The target is a histidine kinase from Eubacteriales, possibly a single domain of it: MREDKSMLETLEQWGCETEKTMERFLDDKEFYQECYDLFIGGEGLEHLKCELDEGRITDAFVNAHGMKGTASNLGLVPIANILSKIVEPLRAGKTDGVMEQYDQLCEIWKKYATLCKNN

The starting nanobody, numbered sequentially along its chain: QVQLQESGGGLVQPGGSLRLSCAASGFTFSRRAKRWYRQAPGEEREFVAFIQSSGGTTNYADSVKGRFTISRDNGKNTLYLQMNSLKPEDTAVYFCVAADLGVKISWGQGTQVTVSS

Computed backbone of the complex, before any changes:
């Protein structure tokens, strides 16, 4: 019936902030796409899991907090929201419920990875 | 503190060549989005070229294809723009642009390129 939705239309449908985000990227969709791919296609999830598995709570907090900031700057609101639920327990030095939120983060990450472009 | 420093601009005759450099400090360029833009007097900034951090795929504005080559040296934390067969319409201030770790956009101060006989 119609052409596939653009990346930005899809992100909007998923609850992401796209209008103000693209203003920060000078309306340069390719610039945004590259930053998106570097974040979503990066190793942040793997590093966070290692930190959590090793009980390195302070390192895990710093990582998750940085990931939340990056998600927010990319307008990825649903991802930032899950990261908040990881950051807050870690800020208090606790891990209760963090792995459940991490598993949710991995699931949403798979969905967002479908919008990455191949190199 | 993220800083981008462009160099290599100058006055050149039509048909000449220049190589622009952009040295980054305060972060590592290798896994960051980076681009060249330019701005001619009285005009808006326009895209010139990018090189993808992953895989090294390049892209150019139509007006410069075949004449300009973007490249990088990750060991020197530097982005380059080789400009050949320069034309008067290439006259502009050339800017290096990159996204840092938090995906904040940083601009250099620019380097002037003037193509005139």
């Amino acid at each position: 019936m119609r052409e596939d939705k653009s990346m930005l239309e899809t992100l909007e449908q998923w609850g992401c902030e796209t209008e103000k985000t693209m203003e920060r990227f000078l309306d340069d969709k390719e610039f945004y796409q590259e930053c998106y791919d570097l974040f979503i296609g990066g190793e942040g999830l793997e590093h966070l899991k290692c930190e959590l598995d090793e009980g390195r709570i302070t390192d895990a907090f710093v990582n998750a907090h940085g990931m939340k900031g990056t998600a927010s700057n990319l307008g990825l609101v649903p991802i930032a929201n899950i990261l908040s639920k990881i950051v807050e327990p870690l800020r208090a030095g606790k891990t209760d419920g963090v792995m459940e939120q991490y598993d949710q983060l991995c699931e949403i990450w798979k969905k967002y990875a479908t919008l990455c472009k191949n190199n | 503190q993220v800083q981008l420093q462009e160099s290599g601009g100058g006055l050149v005759q039509p048909g000449g060549s220049l190589r622009l450099s952009c040295a980054a400090s305060g972060f590592t360029f290798s896994r960051r989005a980076k681009r060249w833009y330019r701005q001619a007097p009285g005009e808006e900034r326009e895209f010139v070229a990018f090189i993808q951090s992953s895989g090294g795929t390049t892209n150019y504005a139509d007006s410069v294809k075949g004449r300009f080559t973007i490249s990088r040296d990750n060991g020197k934390n530097t982005l380059y723009l080789q400009m050949n067969s320069l034309k008067p319409e290439d006259t502009a201030v050339y800017f290096c642009v990159a996204a840092d770790l938090g995906v904040k956009i940083s601009w250099g101060q620019g380097t002037q390129v003037t193509v005139s006989s």

All structures and binding effects described here are computed, not measured.

## Positions 50 and 54

Would glutamate in place of Phe50, with valine in place of Ser54, hurt how this binder sticks to the target?

Prediction: Yes, it should hurt. Neither this CDR2 mutant nor the starting design, which remains the reference, settles into a reliable pose, so contacts cannot explain the decline.

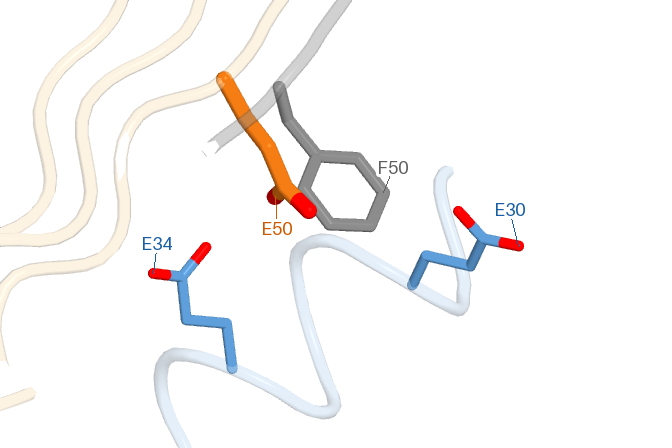
Glutamate in place of Phe50 near the target's Glu30 and Glu34, with the old side chain gray, the new one orange and target residues blue. Here and below, any dashes link polar atoms that lie close in one sampled model; the text goes by what most predictions agree on, which may be fewer bonds.

## Position 104

How does a mutant with glutamate in place of Lys104 compare with the reference in affinity?

Prediction: It falls short. The mutation reverses a charge in CDR3, but with both poses uncertain, no particular contact can be blamed.

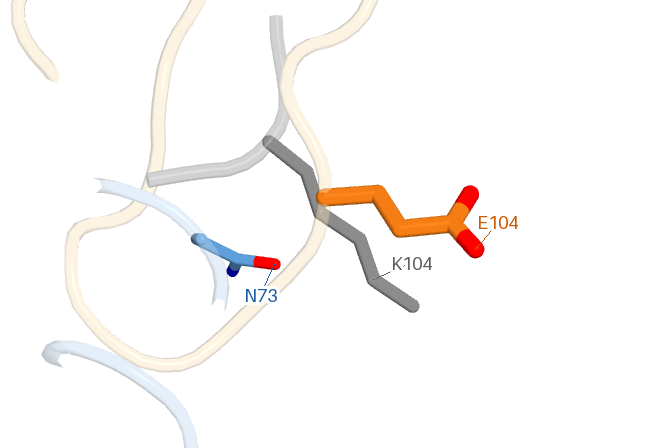
Glutamate in place of Lys104, with the target's Asn73.

## Position 33

Would leucine in place of Ala33 loosen the binder's grip?

Prediction: Yes, binding is expected to weaken. The larger side chain in CDR1 leaves the binder still without a dependable placement, so the cause is unclear.

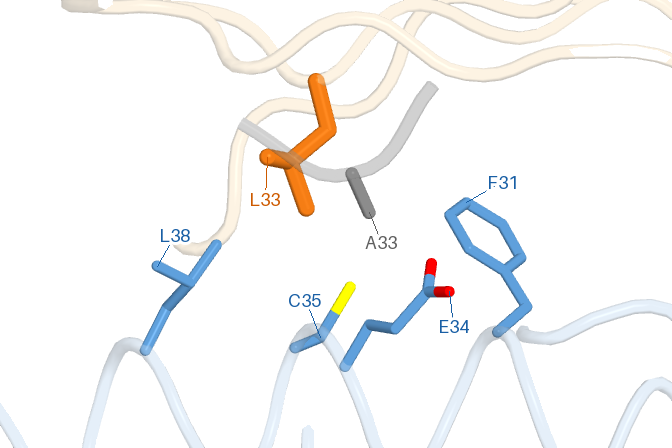
Leucine in place of Ala33, with the target's Phe31, Glu34, Cys35 and Leu38.

## Position 33 again

If you tried arginine in place of Ala33, what would you anticipate for binding?

Prediction: A decline. A long, charged side chain fails here as the hydrophobic one did. Size may be the shared problem, though the pose is too uncertain to tell.

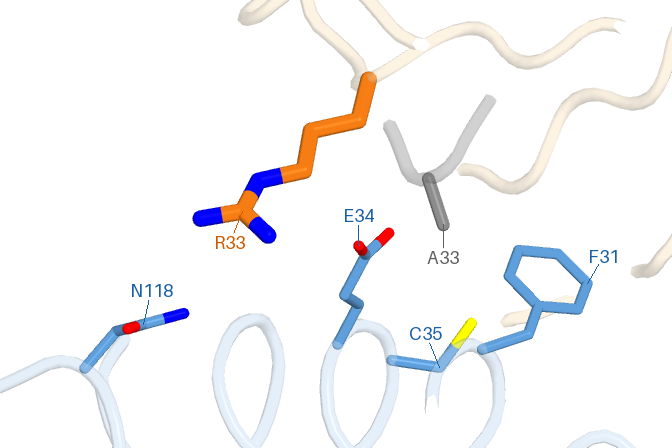
Arginine in place of Ala33, with the target's Phe31, Glu34, Cys35 and Asn118.

## Positions 59 and 105

Does glutamine in place of Asn59, with glycine in place of Ile105, reduce affinity?

Prediction: Yes, modelled affinity drops. One mutation lengthens a polar side chain in CDR2 and the other removes a hydrophobic one from CDR3. No trustworthy pose emerges to tell their effects apart.

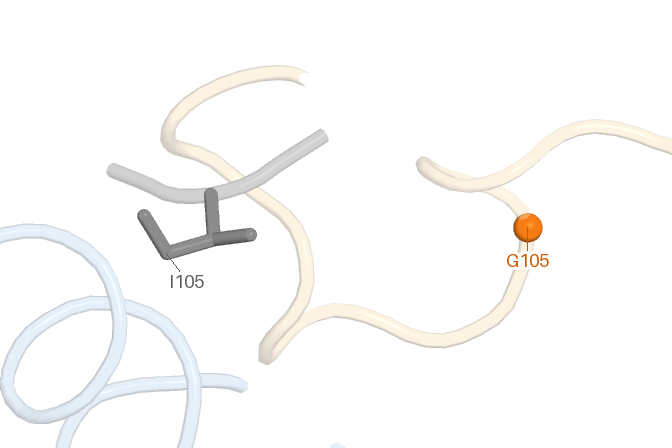
Glycine in place of Ile105, with the old binder laid onto the new pose and no target residue close enough to draw.

## Position 103

Would methionine in place of Val103 hurt binding?

Prediction: No, it should help a great deal. The binder now takes a well-defined pose, with Met103 of CDR3 nestled against the target's Cys35, Leu38, Thr70 and Leu74. Longer and more flexible than valine, methionine probably reaches into this largely hydrophobic patch between helices and anchors the loop. This mutant becomes the reference.

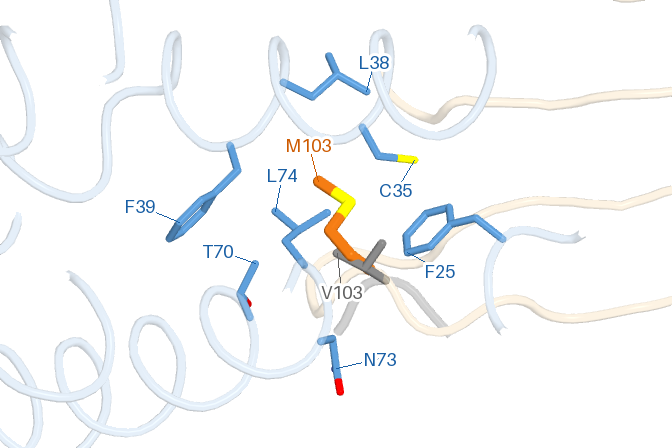
Methionine in place of Val103, with the target's Phe25, Cys35, Leu38, Phe39, Thr70, Asn73 and Leu74.

## Position 102

How does tyrosine in place of Gly102 compare with the reference in affinity?

Prediction: It outperforms the reference. Gly102 makes a backbone hydrogen bond to the target's Asn73. Tyrosine keeps that bond and also rests against the target's Gly66, whose lack of a side chain plausibly leaves room for a ring. Tyr102 is carried forward.

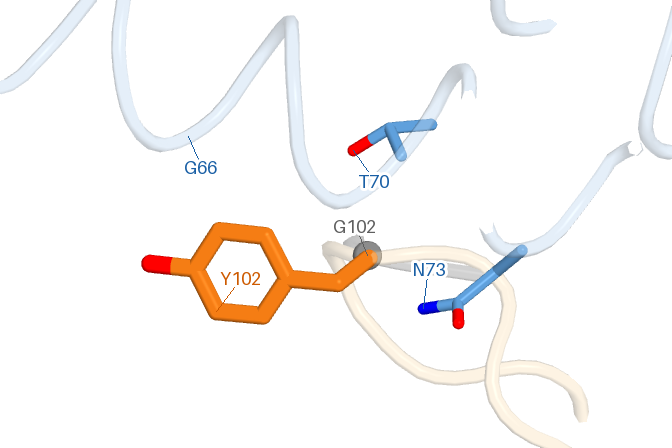
Tyrosine in place of Gly102, with the target's Gly66, Thr70 and Asn73.

## Positions 50 and 51

Would leucine in place of Phe50, with phenylalanine in place of Ile51, weaken the binder's grip?

Prediction: No, binding should hold about steady. Leu50 loses the contact that Phe50 makes with the target's Glu30, and position 51 only grazes the target's Glu34 either way. The binder's Ser53 gains packing against the target's Glu34 and Leu38, perhaps offsetting the loss. The reference is unchanged.

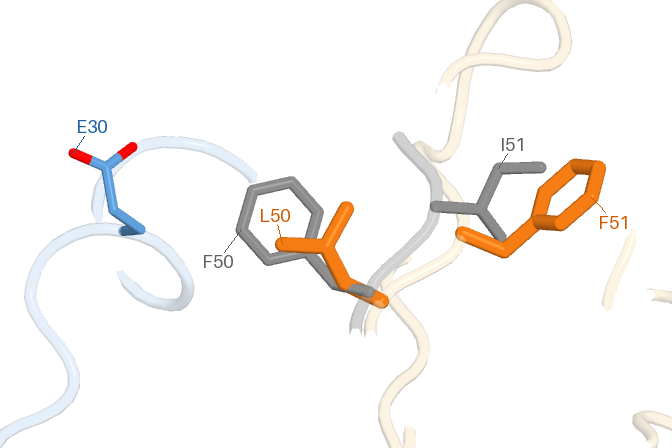
Leucine in place of Phe50 and phenylalanine in place of Ile51, with the target's Glu30.

## Positions 103 and 104

What would you anticipate from serine in place of Met103, with glutamate in place of Lys104?

Prediction: A decline in binding. In the reference, Met103 meets the target's Cys35, Leu38, Phe39, Thr70 and Leu74, whereas small, polar serine keeps only Leu74. Position 104 just brushes the target's Asn73 with either charge. The vacated hydrophobic patch is the likelier cause, although the mutations come together.

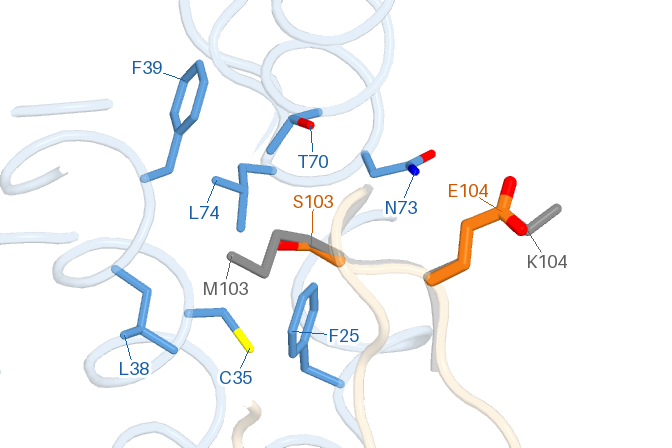
Serine in place of Met103 and glutamate in place of Lys104, with the target's Phe25, Cys35, Leu38, Phe39, Thr70, Asn73 and Leu74.

## Positions 52 and 97

Does leucine in place of Gln52, with asparagine in place of Val97, reduce affinity?

Prediction: Yes, computed affinity falls sharply, and the pose becomes unreliable. In the reference, Gln52 lightly touches the target's Glu34 and Val97 lies against the target's Phe31. A polar amide may suit that ring poorly, as leucine may the acid, but neither mutation is tested alone.

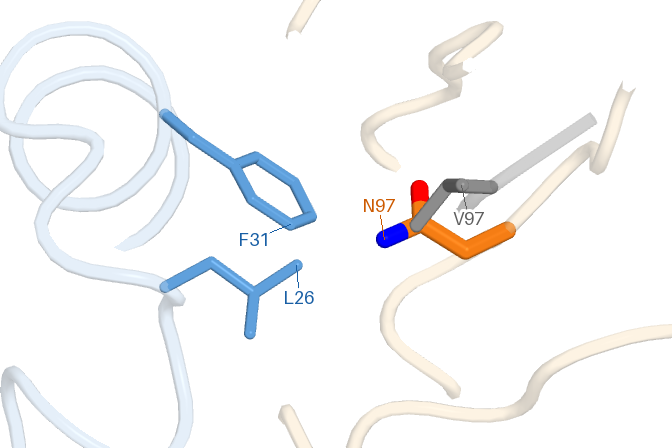
Asparagine in place of Val97, with the target's Leu26 and Phe31.

## Positions 101 and 104

Would glutamate in place of both Leu101 and Lys104 hurt binding?

Prediction: No, it should actually help. Before and after, these CDR3 positions only skim the target's Thr70 and Asn73, respectively, and the binder's Met103 even loses contact with the target's Leu38. The contacts do not explain the gain. Glu104 alone set the starting design back, but that different background cannot settle which mutation helps here. Both join the reference.

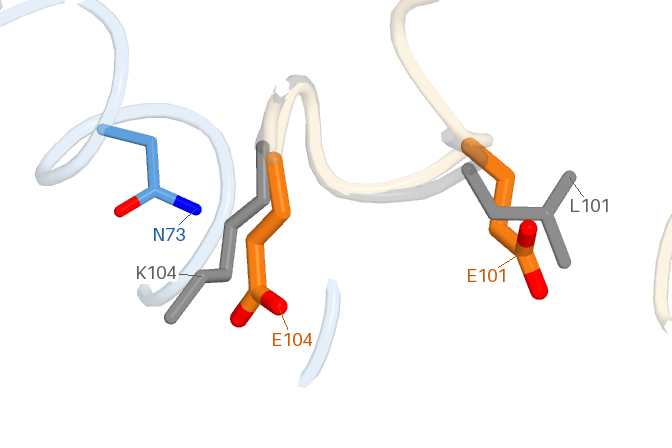
Glutamate in place of Lys104 and Leu101, with the target's Asn73.

## Position 53

How does leucine in place of Ser53 compare with the reference in affinity?

Prediction: It falls short. Ser53 in CDR2 hydrogen-bonds to the target's Glu34 through both backbone and side chain. Leucine gives this up for contact with the target's Leu38, and the binder's Asn59 loses its hydrogen bond to the target's Glu30. The hydrophobic gain apparently cannot repay the polar losses.

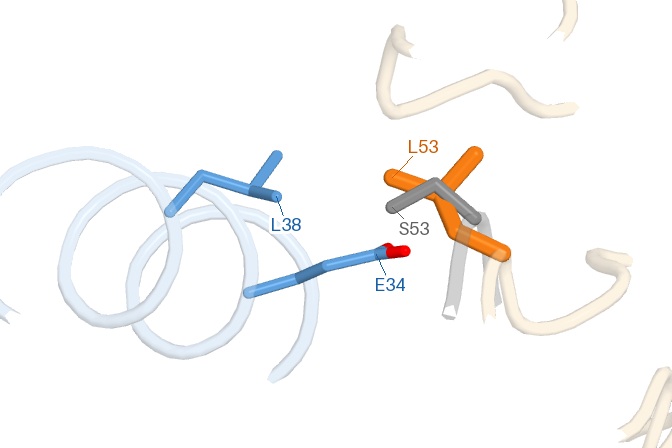
Leucine in place of Ser53, with the target's Glu34 and Leu38.

## Position 33 revisited

Would tryptophan in place of Ala33 loosen the binder's grip?

Prediction: Yes, binding should weaken greatly. Ala33 fits against the target's Phe31 and Glu34. Tryptophan trades Glu34 for the target's Cys35 and Leu38, and the binder's Val97 reaches the target's Leu26. However, the binder's Arg35 and Phe50 lose their contacts with the target's Glu30, and its Ser53 loses the backbone bond to Glu34. The bulky ring seems to push its neighbors out of position.

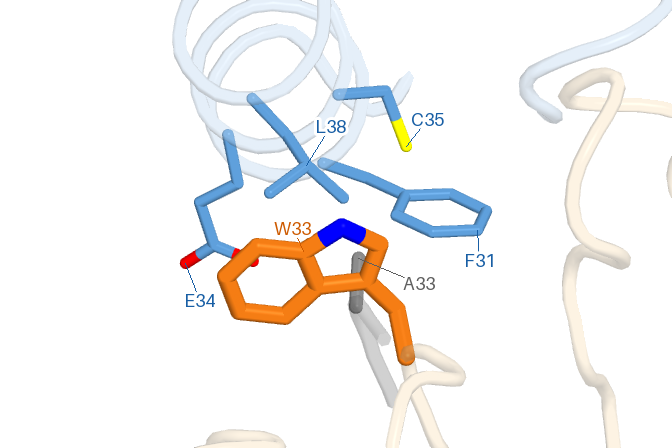
Tryptophan in place of Ala33, with the target's Phe31, Glu34, Cys35 and Leu38.

## Positions 33 and 54

If you tried leucine in place of Ala33, with arginine in place of Ser54, what would you anticipate?

Prediction: A steep decline in binding. Leu33 keeps alanine's contacts and adds the target's Cys35 and Leu38, while position 54 has no lasting contact either way. Despite new packing elsewhere, the binder's Arg35, Phe50 and Ser53 lose the same interactions as with tryptophan. That repetition suggests crowding at position 33, though Arg54 may contribute.

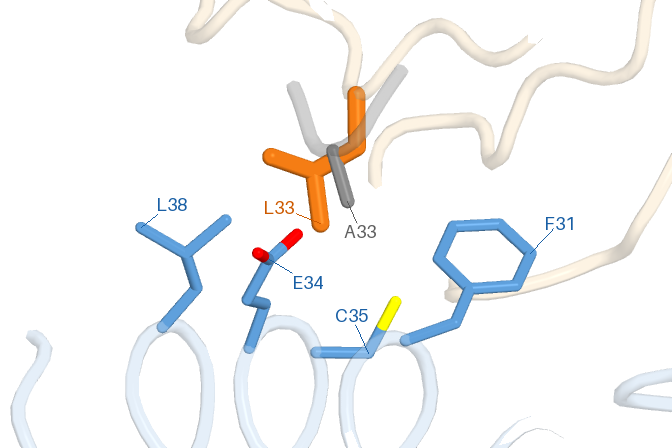
Leucine in place of Ala33, with the target's Phe31, Glu34, Cys35 and Leu38.

## Position 35

Does phenylalanine in place of the binder's Arg35 reduce affinity?

Prediction: Yes, modelled affinity drops heavily, and no convincing pose remains. From CDR1, Arg35 forms salt bridges with the target's Asp28 and Glu34, hydrogen-bonds to the backbone of its Glu30 and leans on its Phe31. Phenylalanine offers neither charge nor side-chain hydrogen bonds, which probably leaves this acidic patch without its partner.

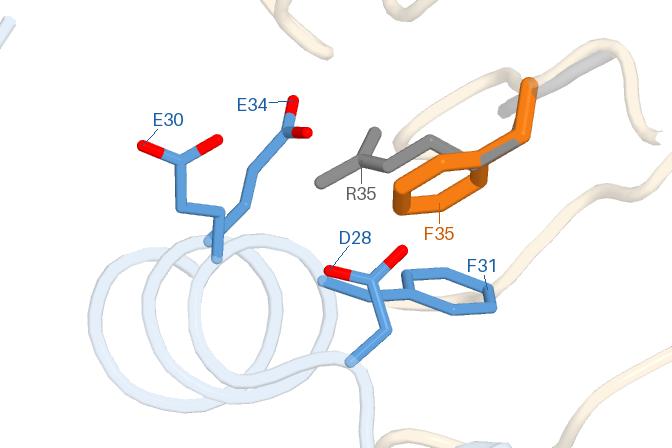
Phenylalanine in place of Arg35, laid onto the earlier design's pose, with the target's Asp28, Glu30, Phe31 and Glu34.

## Positions 54 and 105

Would asparagine in place of Ser54, with alanine in place of Ile105, hurt binding?

Prediction: Yes, it is expected to hurt badly. Ile105 spans the target's Phe25 and Phe31, but alanine reaches only Phe31. Position 54 still makes no stable contact. The binder's Lys34 gains a salt bridge to the target's Glu34, yet its Ala33 loses its packing and its Arg35 loses the bond to the target's Glu30. Shortening Ile105 plausibly unsettles the interface, although that mutation is not isolated.

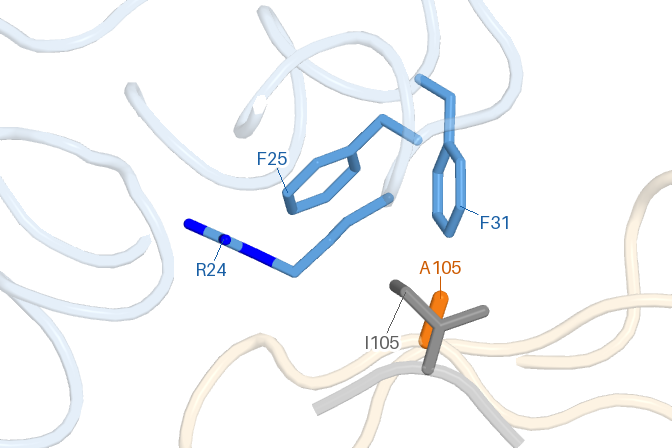
Alanine in place of Ile105, with the target's Arg24, Phe25 and Phe31.

## Positions 31 and 54

How does leucine in place of Arg31, with aspartate in place of Ser54, compare with the reference in affinity?

Prediction: It falls short. Arg31 in CDR1 grazes the target's Leu38, while Leu31 and Asp54 make no lasting contact. Some packing appears elsewhere, but the binder's Ser53 loses a hydrogen bond to the target's Glu34. Both mutations make the binder more negative, possibly a poor match for this acidic stretch.

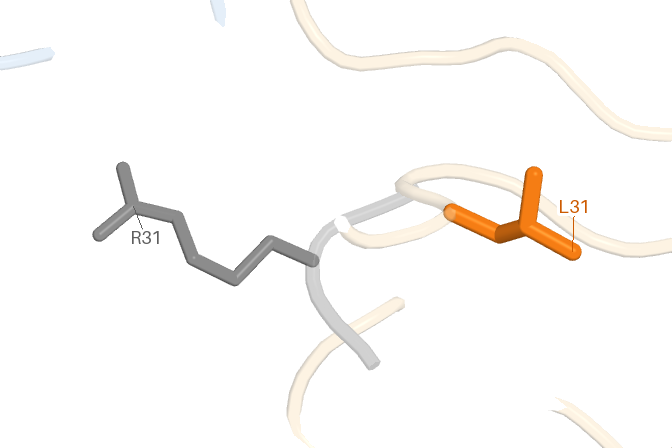
Leucine in place of Arg31, with the old binder laid onto the new pose and no target residue close enough to draw.

## What this target wants

The best design carries Glu101, Tyr102, Met103 and Glu104, and is predicted to bind far better than the start, in a well-defined pose: QVQLQESGGGLVQPGGSLRLSCAASGFTFSRRAKRWYRQAPGEEREFVAFIQSSGGTTNYADSVKGRFTISRDNGKNTLYLQMNSLKPEDTAVYFCVAADEYMEISWGQGTQVTVSS

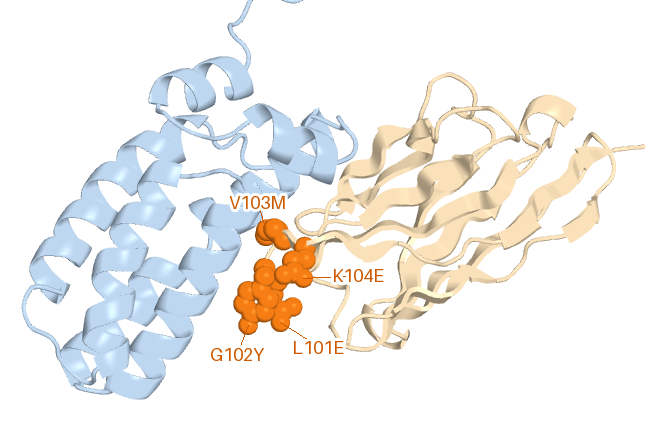
The final complex, with the target pale blue, the binder pale orange and side chains that differ from the start as orange spheres.

The predictions favor a long hydrophobic side chain at binder position 103, against the target's Cys35, Thr70 and Leu74, and tyrosine at 102, over its Gly66. The binder's Ala33, Val97, Ala99 and Ile105 supply nonpolar packing around the target's Phe31, while framework Tyr37 and Trp107 cover its Leu26.

For the target's acidic Asp28, Glu30 and Glu34, the predictions favor keeping the binder's positively charged Arg35 and the hydrogen bonds from its Tyr37, Ser53 and Asn59. Glutamates at 101 and 104 help as a pair, for reasons the contacts leave open.

They argue against enlarging the binder's Ala33 or trading its Arg35 or Ser53 for hydrophobic residues. Less certainly, since those mutations come in pairs, they also disfavor a polar residue at 97 and small side chains at 103 or 105. Extra packing brings no predicted benefit here when it costs the hydrogen bonds to the acidic patch.